# Designing a nanobody against ubiquitin-conjugating enzyme E2 G2

The target is the eukaryotic ubiquitin-conjugating enzyme E2 G2, which helps mark proteins for degradation.

Target sequence: MVGMALRRLMSEFKQLSKNPPEGILAGPVDEENFFEWDCLITGPEGTSFAGGLFPAKLFFNADYPLAPPKMKFTCNMFHPNIYPDGSVCISILHSGGDPTGYETSAEQWSPVQSVEKILISVLNLLAEPNVESPANVCAAKMMRENPSQFKEIAKDVVRKSLVRPELP

The binder is a nanobody (VHH) of 119 residues, numbered sequentially rather than by an antibody scheme.

Starting sequence: EVQLLESGGGLVQPGGSLRLSCAASGRTSDIDILAWFRQAPGKERELVSEIFRRGSTEYADSVKGRFTISRDNSKNTLYLQMNSLKPEDTAVYYCNAFIIKRYTYIEYWGQGTLVTVSS

Here is the predicted structure of the unmutated complex.
């Protein structure tokens, strides 16, 4: 399907390419996969993930921007709001309703949101996890109960992210 | 690099037709999207129509059913057939080539060709 979603994604790609926010790069894989983007996210300074280079993917449907994309890190991540398979769980990627009530203060998806806002929200999430509805219960528990061990694992994640980003 | 040269613009009465051409030269095999844009006096440049590497097409709502984009790969030429022209179609029409590069893009523009729809 090629339509308004593709036109919107093209516009966002041009904007993001001209003025990339610090710590993020993103773009479609190619014309065949314009609904699939490669992202590169750096770990924010002053966090357990500082210095990491984390590859991720965004997956869009033909009804974008009416529905949010799905986002998945393609490297190993250890974070309360990232599932073990890499899938990202944050409020900006949720549309419709109040699924838990715990995210009522956080901005949810709407058509005025953008890829740029998603990626900035993910950077903020790396710095300030939301522990109230964790996607990775083990990471959330460790962060609360054994923060030294959490930091050790996060540093290992950072180191592994720098060894080999195979490019397609 | 890609070079684009438009032709076919001119003066036409309302209800008339024109066919625009855009000759592409250089590394044309790298082009992912070919497009026509237009810019009316005092307005921002707007997308008119585009054709993708695999042949799918898109049109602005204001031109659907009246304009047809096509290309001839053997001549590296993009066309815009404009029928049922209205005074609102008066603009400089630009050819555009778009090449996707991982996290960025390369874009080429022609110099434009003027279309005037007036009685």
């Amino acid at each position: 399907m090629v339509g308004m979603a593709l036109r919107r994604l093209m516009s966002e790609f041009k904007q993001l390419s001209k003025n990339p926010p610090e710590g993020i790069l993103a773009g479609p894989v190619d014309e065949e996969n314009f609904f699939e983007w490669d992202c590169l996210i750096t770990g924010p300074e002053g966090t357990s993930f500082a210095g990491g280079l984390f590859p991720a993917k965004l997956f869009f449907n033909a009804d974008y921007p009416l529905a949010p994309p799905k986002m998945k890190f393609t490297c190993n991540m250890f974070h309360p709001n990232i599932y073990p398979d890499g899938s990202v769980c944050i409020s900006i990627l949720h549309s419709g309703g109040d699924p838990t009530g715990y995210e009522t203060s956080a901005e949810q998806w709407s058509p005025v949101q953008s890829v740029e806002k998603i990626l900035i929200s993910v950077l903020n999430l790396l710095a300030e996890p939301n522990v109230e509805s964790p996607a990775n219960v083990c990471a959330a528990k460790m962060m609360r109960e054994n923060p030294s061990q959490f930091k050790e694992i996060a540093k290992d994640v950072v180191r592994k992210s720098l060894v080999r980003p195979e490019l397609p | 690099e890609v070079q684009l040269l438009e032709s076919g613009g001119g003066l036409v009465q309302p209800g008339g037709s024109l066919r625009l051409s855009c000759a592409a030269s250089g590394r044309t095999s790298d082009i992912d999207i070919l497009a026509w844009f237009r810019q009316a006096p005092g307005k921002e440049r707007e997308l008119v129509s585009e054709i993708f590497r695999r042949g799918s097409t898109e049109y602005a709502d204001s031109v659907k059913g009246r304009f047809t984009i096509s290309r001839d790969n053997s001549k590296n030429t993009l066309y815009l057939q404009m029928n049922s022209l209205k005074p609102e179609d008066t603009a400089v029409y630009y050819c555009n080539a778009f090449i996707i590069k991982r996290y960025t893009y390369i874009e080429y523009w022609g110099q434009g060709t003027l279309v005037t729809v007036s009685s």

The site spans the target's N-terminal helix (V2 to S17), the neighbouring strands (L25 to P28 and D38 to L40), a loop (D30 to F34) and the C-terminal L167 and P168. All structures and effects here are computed predictions, and real binding may differ.

Each variant is built on and compared with the template, the best design so far. The first template is the starting design, which has no reliably modelled position on the target.

## 1. D32→T

D32 lies in the binder's CDR1 and has no contacts that can be assigned. With threonine here, predicted affinity is about the same, and the template stays. T32 rests against target E31, but this contact brings no clear benefit.

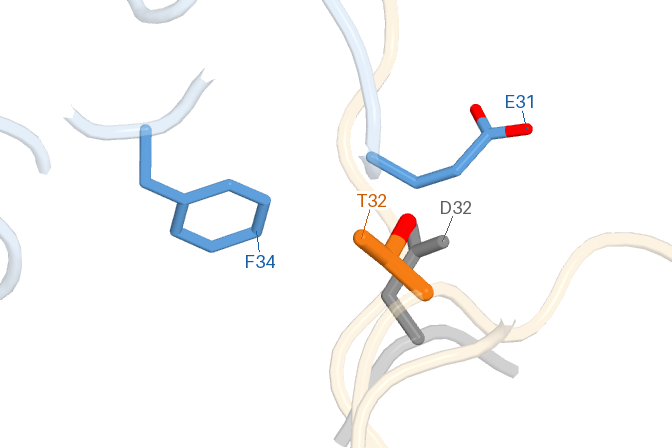
D32→T near target E31 and F34, with the old side chain in gray, the new one in orange and target residues in blue. Dashes in these pictures mark polar contacts in a single prediction; only those that persist from model to model count as bonds in the text.

## 2. I33→A

This replacement trims I33, also in CDR1 and without known partners, to a methyl group. Predicted affinity holds level and the template is unchanged. The binding mode remains uncertain, so little can be learned about this side chain.

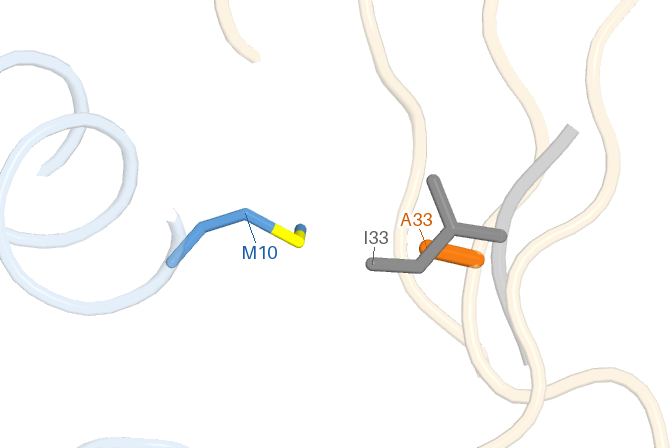
I33→A with target M10.

## 3. Y103→R

Y103, a CDR3 aromatic with no established contacts, becomes a flexible, positively charged arginine. The variant underperforms in silico and is dropped. Neither design docks convincingly, so contacts cannot explain the difference.

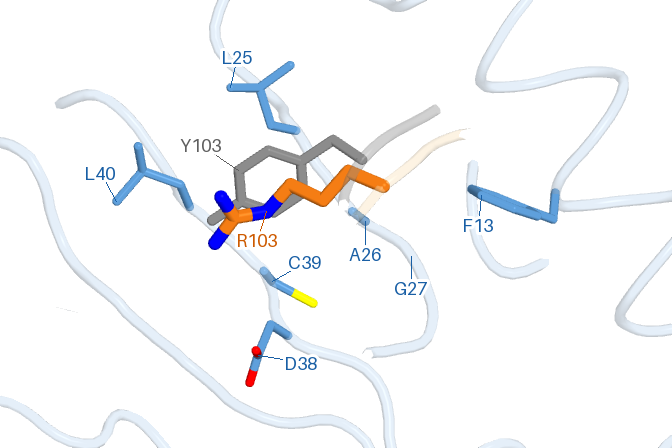
Y103→R with target F13, L25 to G27 and D38 to L40.

## 4. Y103→H

Histidine puts a smaller, more polar ring in place of the same tyrosine. Predicted affinity falls, and Y103 stays. The placement is again unresolved, though the two results together may reflect a preference for a more hydrophobic side chain.

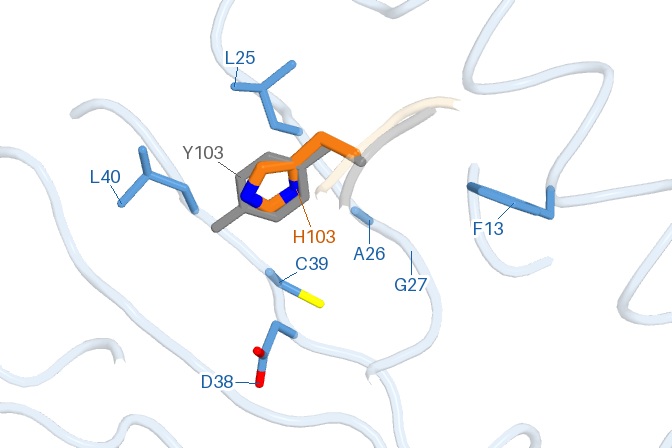
Y103→H beside target L25, A26, D38 and L40.

## 5. S56→A

Alanine removes the hydroxyl from S56 in CDR2, whose partners are undefined. Predicted affinity decreases, so serine is retained. A lost hydrogen bond is conceivable, but there is no dependable structure to show one.

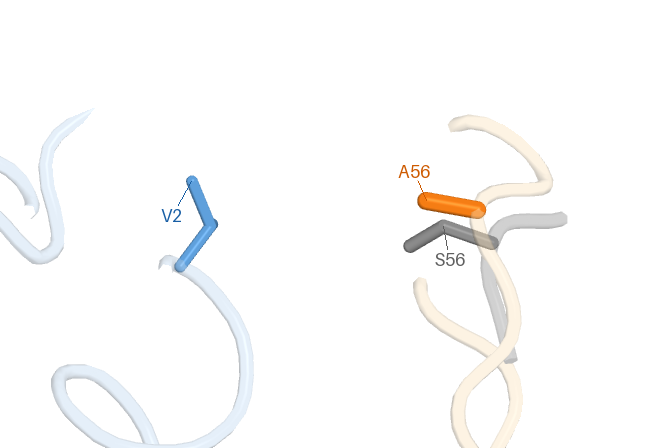
S56→A with target V2.

## 6. Y105→W

Y105 in CDR3, likewise without assigned contacts, is enlarged to tryptophan. This variant underperforms the template in silico and is set aside. The larger ring does not settle the binder onto the target, and the cause of the loss is unclear.

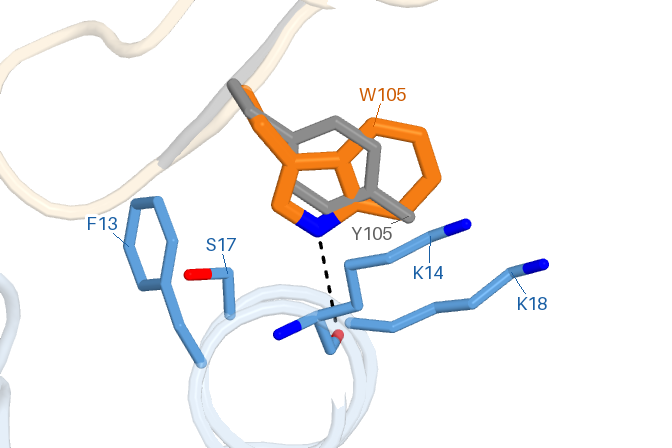
Y105→W beside target F13, K14, S17 and K18.

## 7. R53→I + F98→N + Y105→N

R53 in CDR2 loses its charge, while F98 and Y105 in CDR3 exchange rings for small amides. None has defined partners in the template. Predicted affinity is essentially unchanged, and the replacements are not kept.

I53 grazes target E31 and E32, N98 meets M10, and N105 lies against F13 with a backbone hydrogen bond to S17. A design can thus acquire identifiable contacts without ranking any higher.

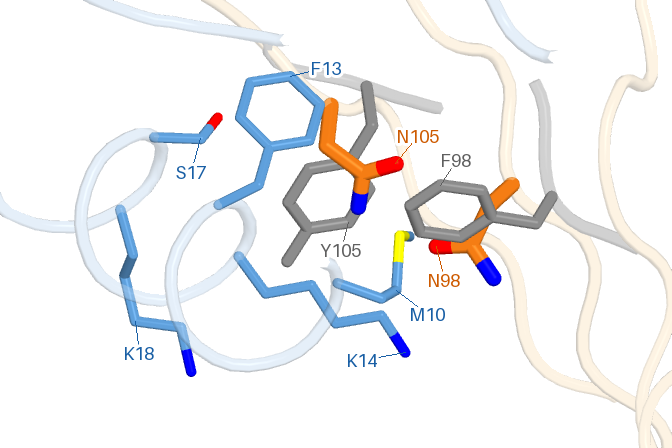
F98→N and Y105→N with target M10, F13, K14, S17 and K18.

## 8. I100→L

I100 in CDR3, with no assigned contacts, becomes its isomer leucine. Predicted affinity rises sharply, and this variant becomes the template.

The binder now has a defined position, with L100 nestled against target F13, P28, D30 and E31. Leucine branches one carbon farther from the backbone than isoleucine. Since size and hydrophobicity hardly change, the gain probably comes from a better fit against F13 and P28, or from a loop shape that leucine permits.

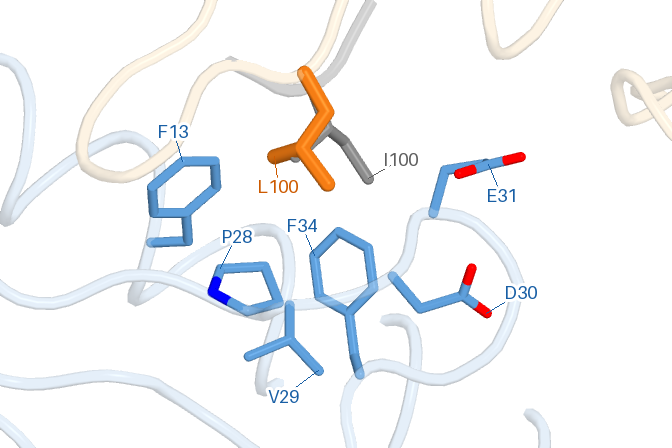
I100→L among target F13, P28, D30 and E31.

## 9. F98→L

In the new template, binder F98 lies against M10, F13 and K14 on the target helix. Leucine in its place causes a large fall in predicted affinity, so F98 stays.

L98 still reaches M10 and K14 but misses F13, and the binder shifts. Its F52 leaves target E32, its R54 loses a salt bridge to D30, and its D32 moves away from the like charge of E31. The phenyl ring seems to brace the whole interface in a way that a smaller aliphatic group cannot.

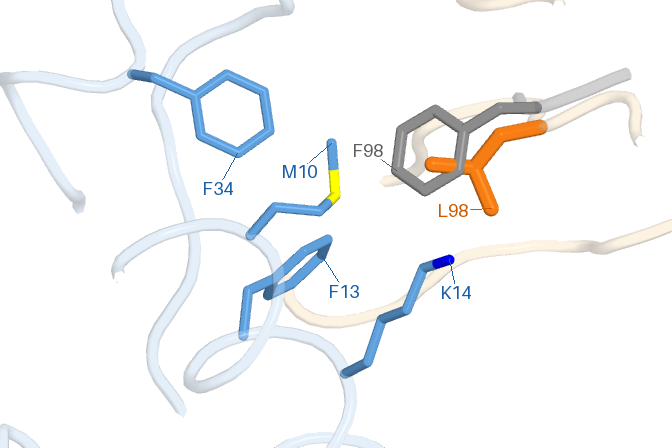
F98→L with target M10, F13, K14 and F34.

## 10. Y103→R

Arginine is tried at 103 on the L100 template, where the tyrosine covers target L25, A26, D38 and C39. Predicted affinity decreases steeply and the variant is discarded. The binder no longer docks reliably. Although D38 offers an opposite charge, this strand surface probably needs a flat, hydrophobic partner.

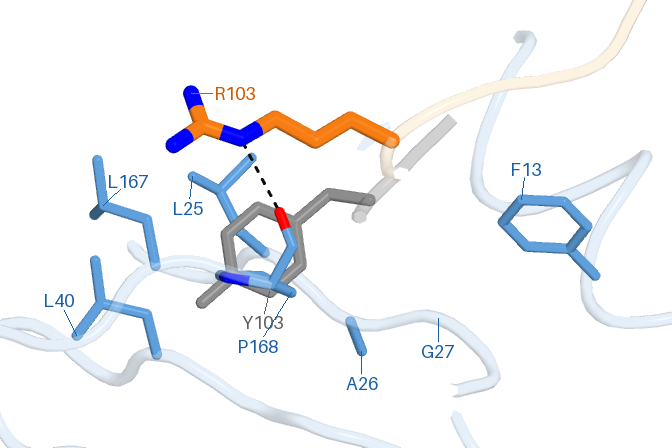
Y103→R with target L25, A26, L40, L167 and P168.

## 11. F52→R

F52 in CDR2 rests against the acidic target residues E31 and E32. The arginine variant outperforms it in silico and becomes the template, carrying L100 and R52 forward.

R52 keeps the contact with E32 and hydrogen bonds to the backbone of E31. Binder I33 also reaches E31, while R54 loses a salt bridge to E32 and L100 loses contact with P28. A positive hydrogen-bond donor likely suits this acidic loop well enough to outweigh those losses.

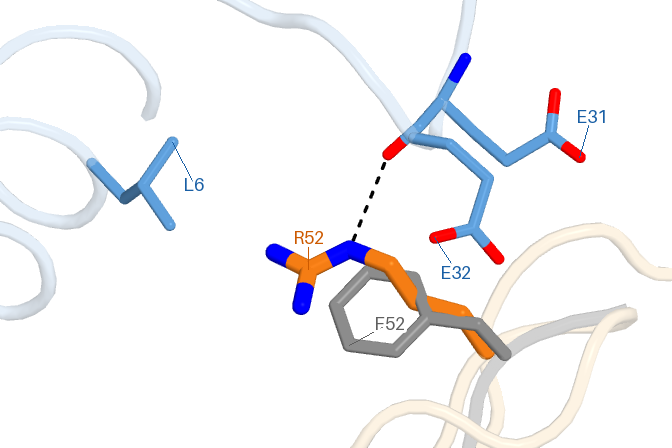
F52→R with target L6, E31 and E32.

## 12. T104→D

T104 in CDR3 hydrogen bonds to target S17. Aspartate leaves predicted affinity about where it was, and threonine is kept.

D104 only brushes F13 and S17, but the backbone of binder Y103 now bonds to S17. Binder R53 also gains a salt bridge to E31, and E58 meets target L6. These additions may offset the lost bond, or it may simply contribute little.

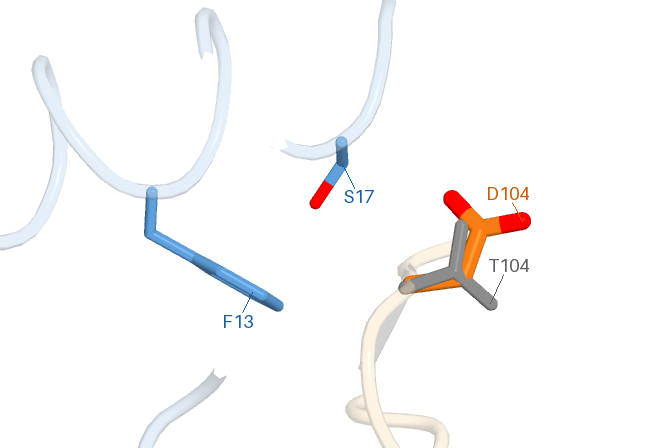
T104→D beside target F13 and S17.

## 13. R52→Y + R54→K + Y59→V

All three positions are in CDR2. R52 bonds to the backbone of target E31, both R52 and R54 touch E32, and Y59 has no lasting target contact. Predicted affinity falls, and the template stands.

Y52 lies against E31 and E32 without the hydrogen bond. K54 touches E32 and makes a backbone hydrogen bond with it, while V59 stays clear of the target. Binder L100 regains P28, but S56 loses its hydrogen bond to E32. Losing R52 is a plausible cause, given the comparison with phenylalanine, although this variant does not isolate it.

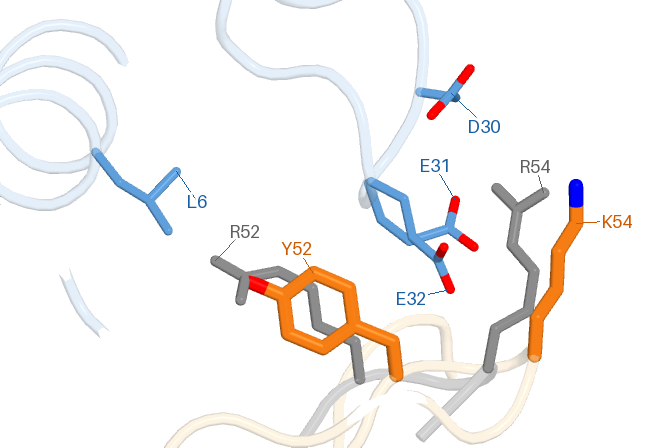
R52→Y and R54→K with target D30, E31 and E32.

## 14. Y103→R

On the R52 template, binder Y103 contacts target L25, A26, D38, C39 and L40, and is again exchanged for arginine. The variant underperforms by a wide margin in silico and is not kept. Its placement becomes uncertain, suggesting that the improved CDR2 cannot make up for losing the ring on the strands.

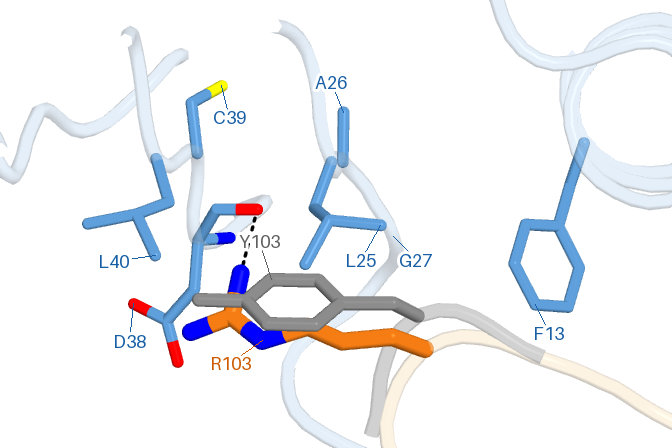
Y103→R beside target L25, A26, D38, C39 and L40.

## 15. R54→H + G55→K + R102→N

In CDR2, R54 leans on target E32 and G55 has no regular partner. In CDR3, R102 lightly touches target D38. With all three replaced, predicted affinity falls heavily, and the template is retained.

No dependable complex emerges. Removing arginines near acidic residues could be costly, as could replacing a flexible glycine, but these effects cannot be separated.

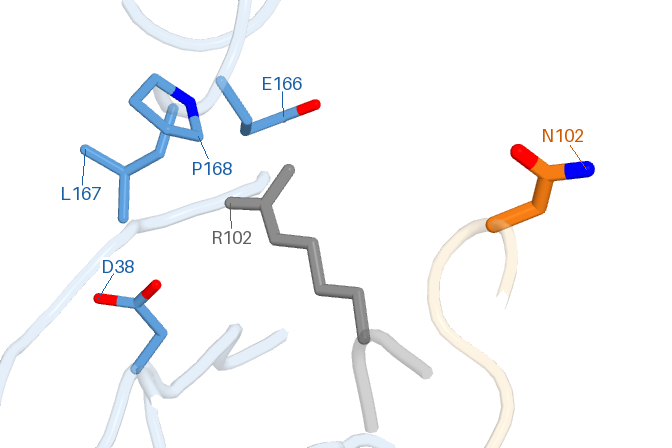
R102→N near target D38, E166, L167 and P168, with the variant laid onto the template's pose.

## 16. G55→N + F98→Y + Y105→D

Binder G55 has no lasting contact, and F98 covers target M10, F13 and K14. Y105 lies along F13, K14 and S17 and hydrogen bonds to K18. Predicted affinity decreases greatly, so none of the replacements is adopted.

The binder loses its defined position. A hydroxyl at 98 may fit poorly against the helix, and aspartate at 105 gives up a broad aromatic surface. Either could be responsible, as could the loss of glycine.

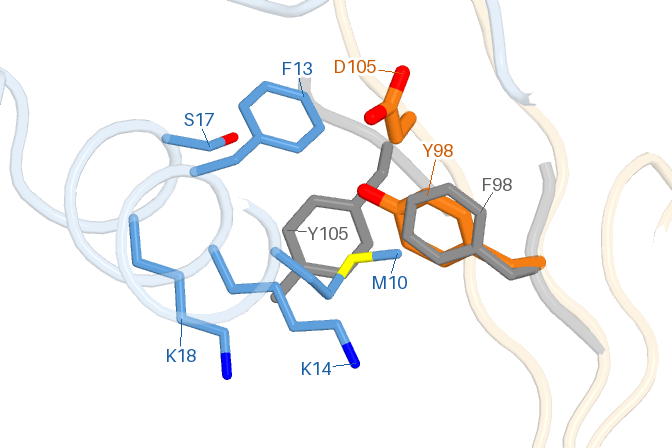
F98→Y and Y105→D by target M10, F13, K14, S17 and K18, with the variant laid onto the template's pose.

## 17. D32→S + Y59→S + Y103→F

Binder D32 touches target E31, placing two negative charges close together. Y59 has no persistent contact, and Y103 covers L25, A26, D38, C39 and L40. Predicted affinity increases, and the variant becomes the template.

S32 keeps the E31 contact without the repulsion, and S59 remains off the interface. F103 retains the tyrosine's partners except C39. Binder R53 gains a salt bridge to E31, and E58 reaches target L6. Charge relief and a less polar ring are both plausible contributors, but neither is tested alone on this template.

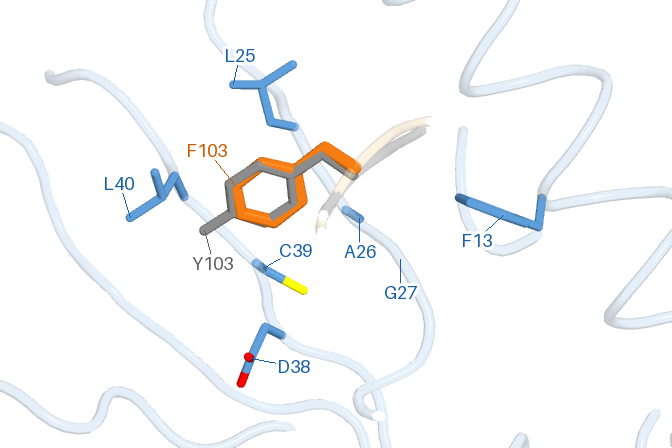
Y103→F with target L25, A26, D38, C39 and L40.

## The resulting design

Variant 17 is the best overall, combining D32→S + F52→R + Y59→S + I100→L + Y103→F. Its predicted affinity is far above that of the starting design, and its interface is modelled with confidence.

Final sequence: EVQLLESGGGLVQPGGSLRLSCAASGRTSDISILAWFRQAPGKERELVSEIRRRGSTESADSVKGRFTISRDNSKNTLYLQMNSLKPEDTAVYYCNAFILKRFTYIEYWGQGTLVTVSS

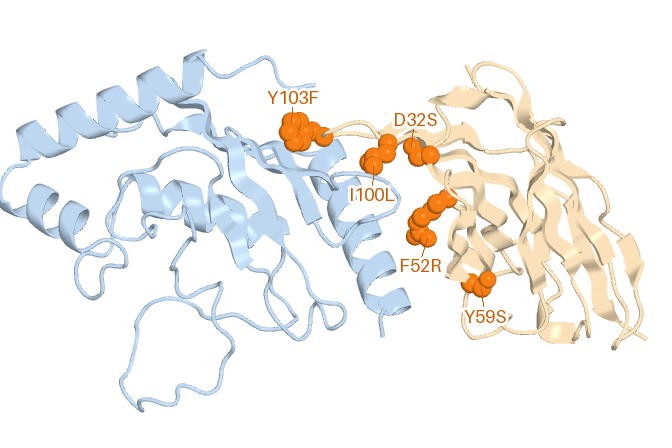
The whole final complex, with the target in pale blue, the binder in pale orange and side chains that differ from the start as orange spheres.

## What the target wants from a binder

The predictions favor a hydrophobic CDR3 spread across the target's helix and strands. Leucine at binder position 100 fits against F13 and P28, phenylalanine at 98 covers M10, F13 and K14, and phenylalanine or tyrosine at 103 covers L25, A26 and L40. Binder Y105 adds another ring along the helix, though its individual contribution is less certain. Around this core, binder R102 and E107 form salt bridges with target D38 and K14, respectively. Position 104 accepts threonine or aspartate.

At the acidic E31 and E32 loop, the predictions favor positive charge and hydrogen-bond donors. Arginine at binder position 52 has the clearest support, with R53, R54 and S56 making further contacts. A small neutral residue at 32 probably helps by avoiding repulsion, although threonine there makes no difference to the starting design.

The replacements to avoid on this computed evidence are arginine or histidine at 103, leucine at 98, and a return to isoleucine at 100 or phenylalanine at 52. Alanine at 56 and tryptophan at 105 are also disfavored, but only in a design whose binding mode is uncertain.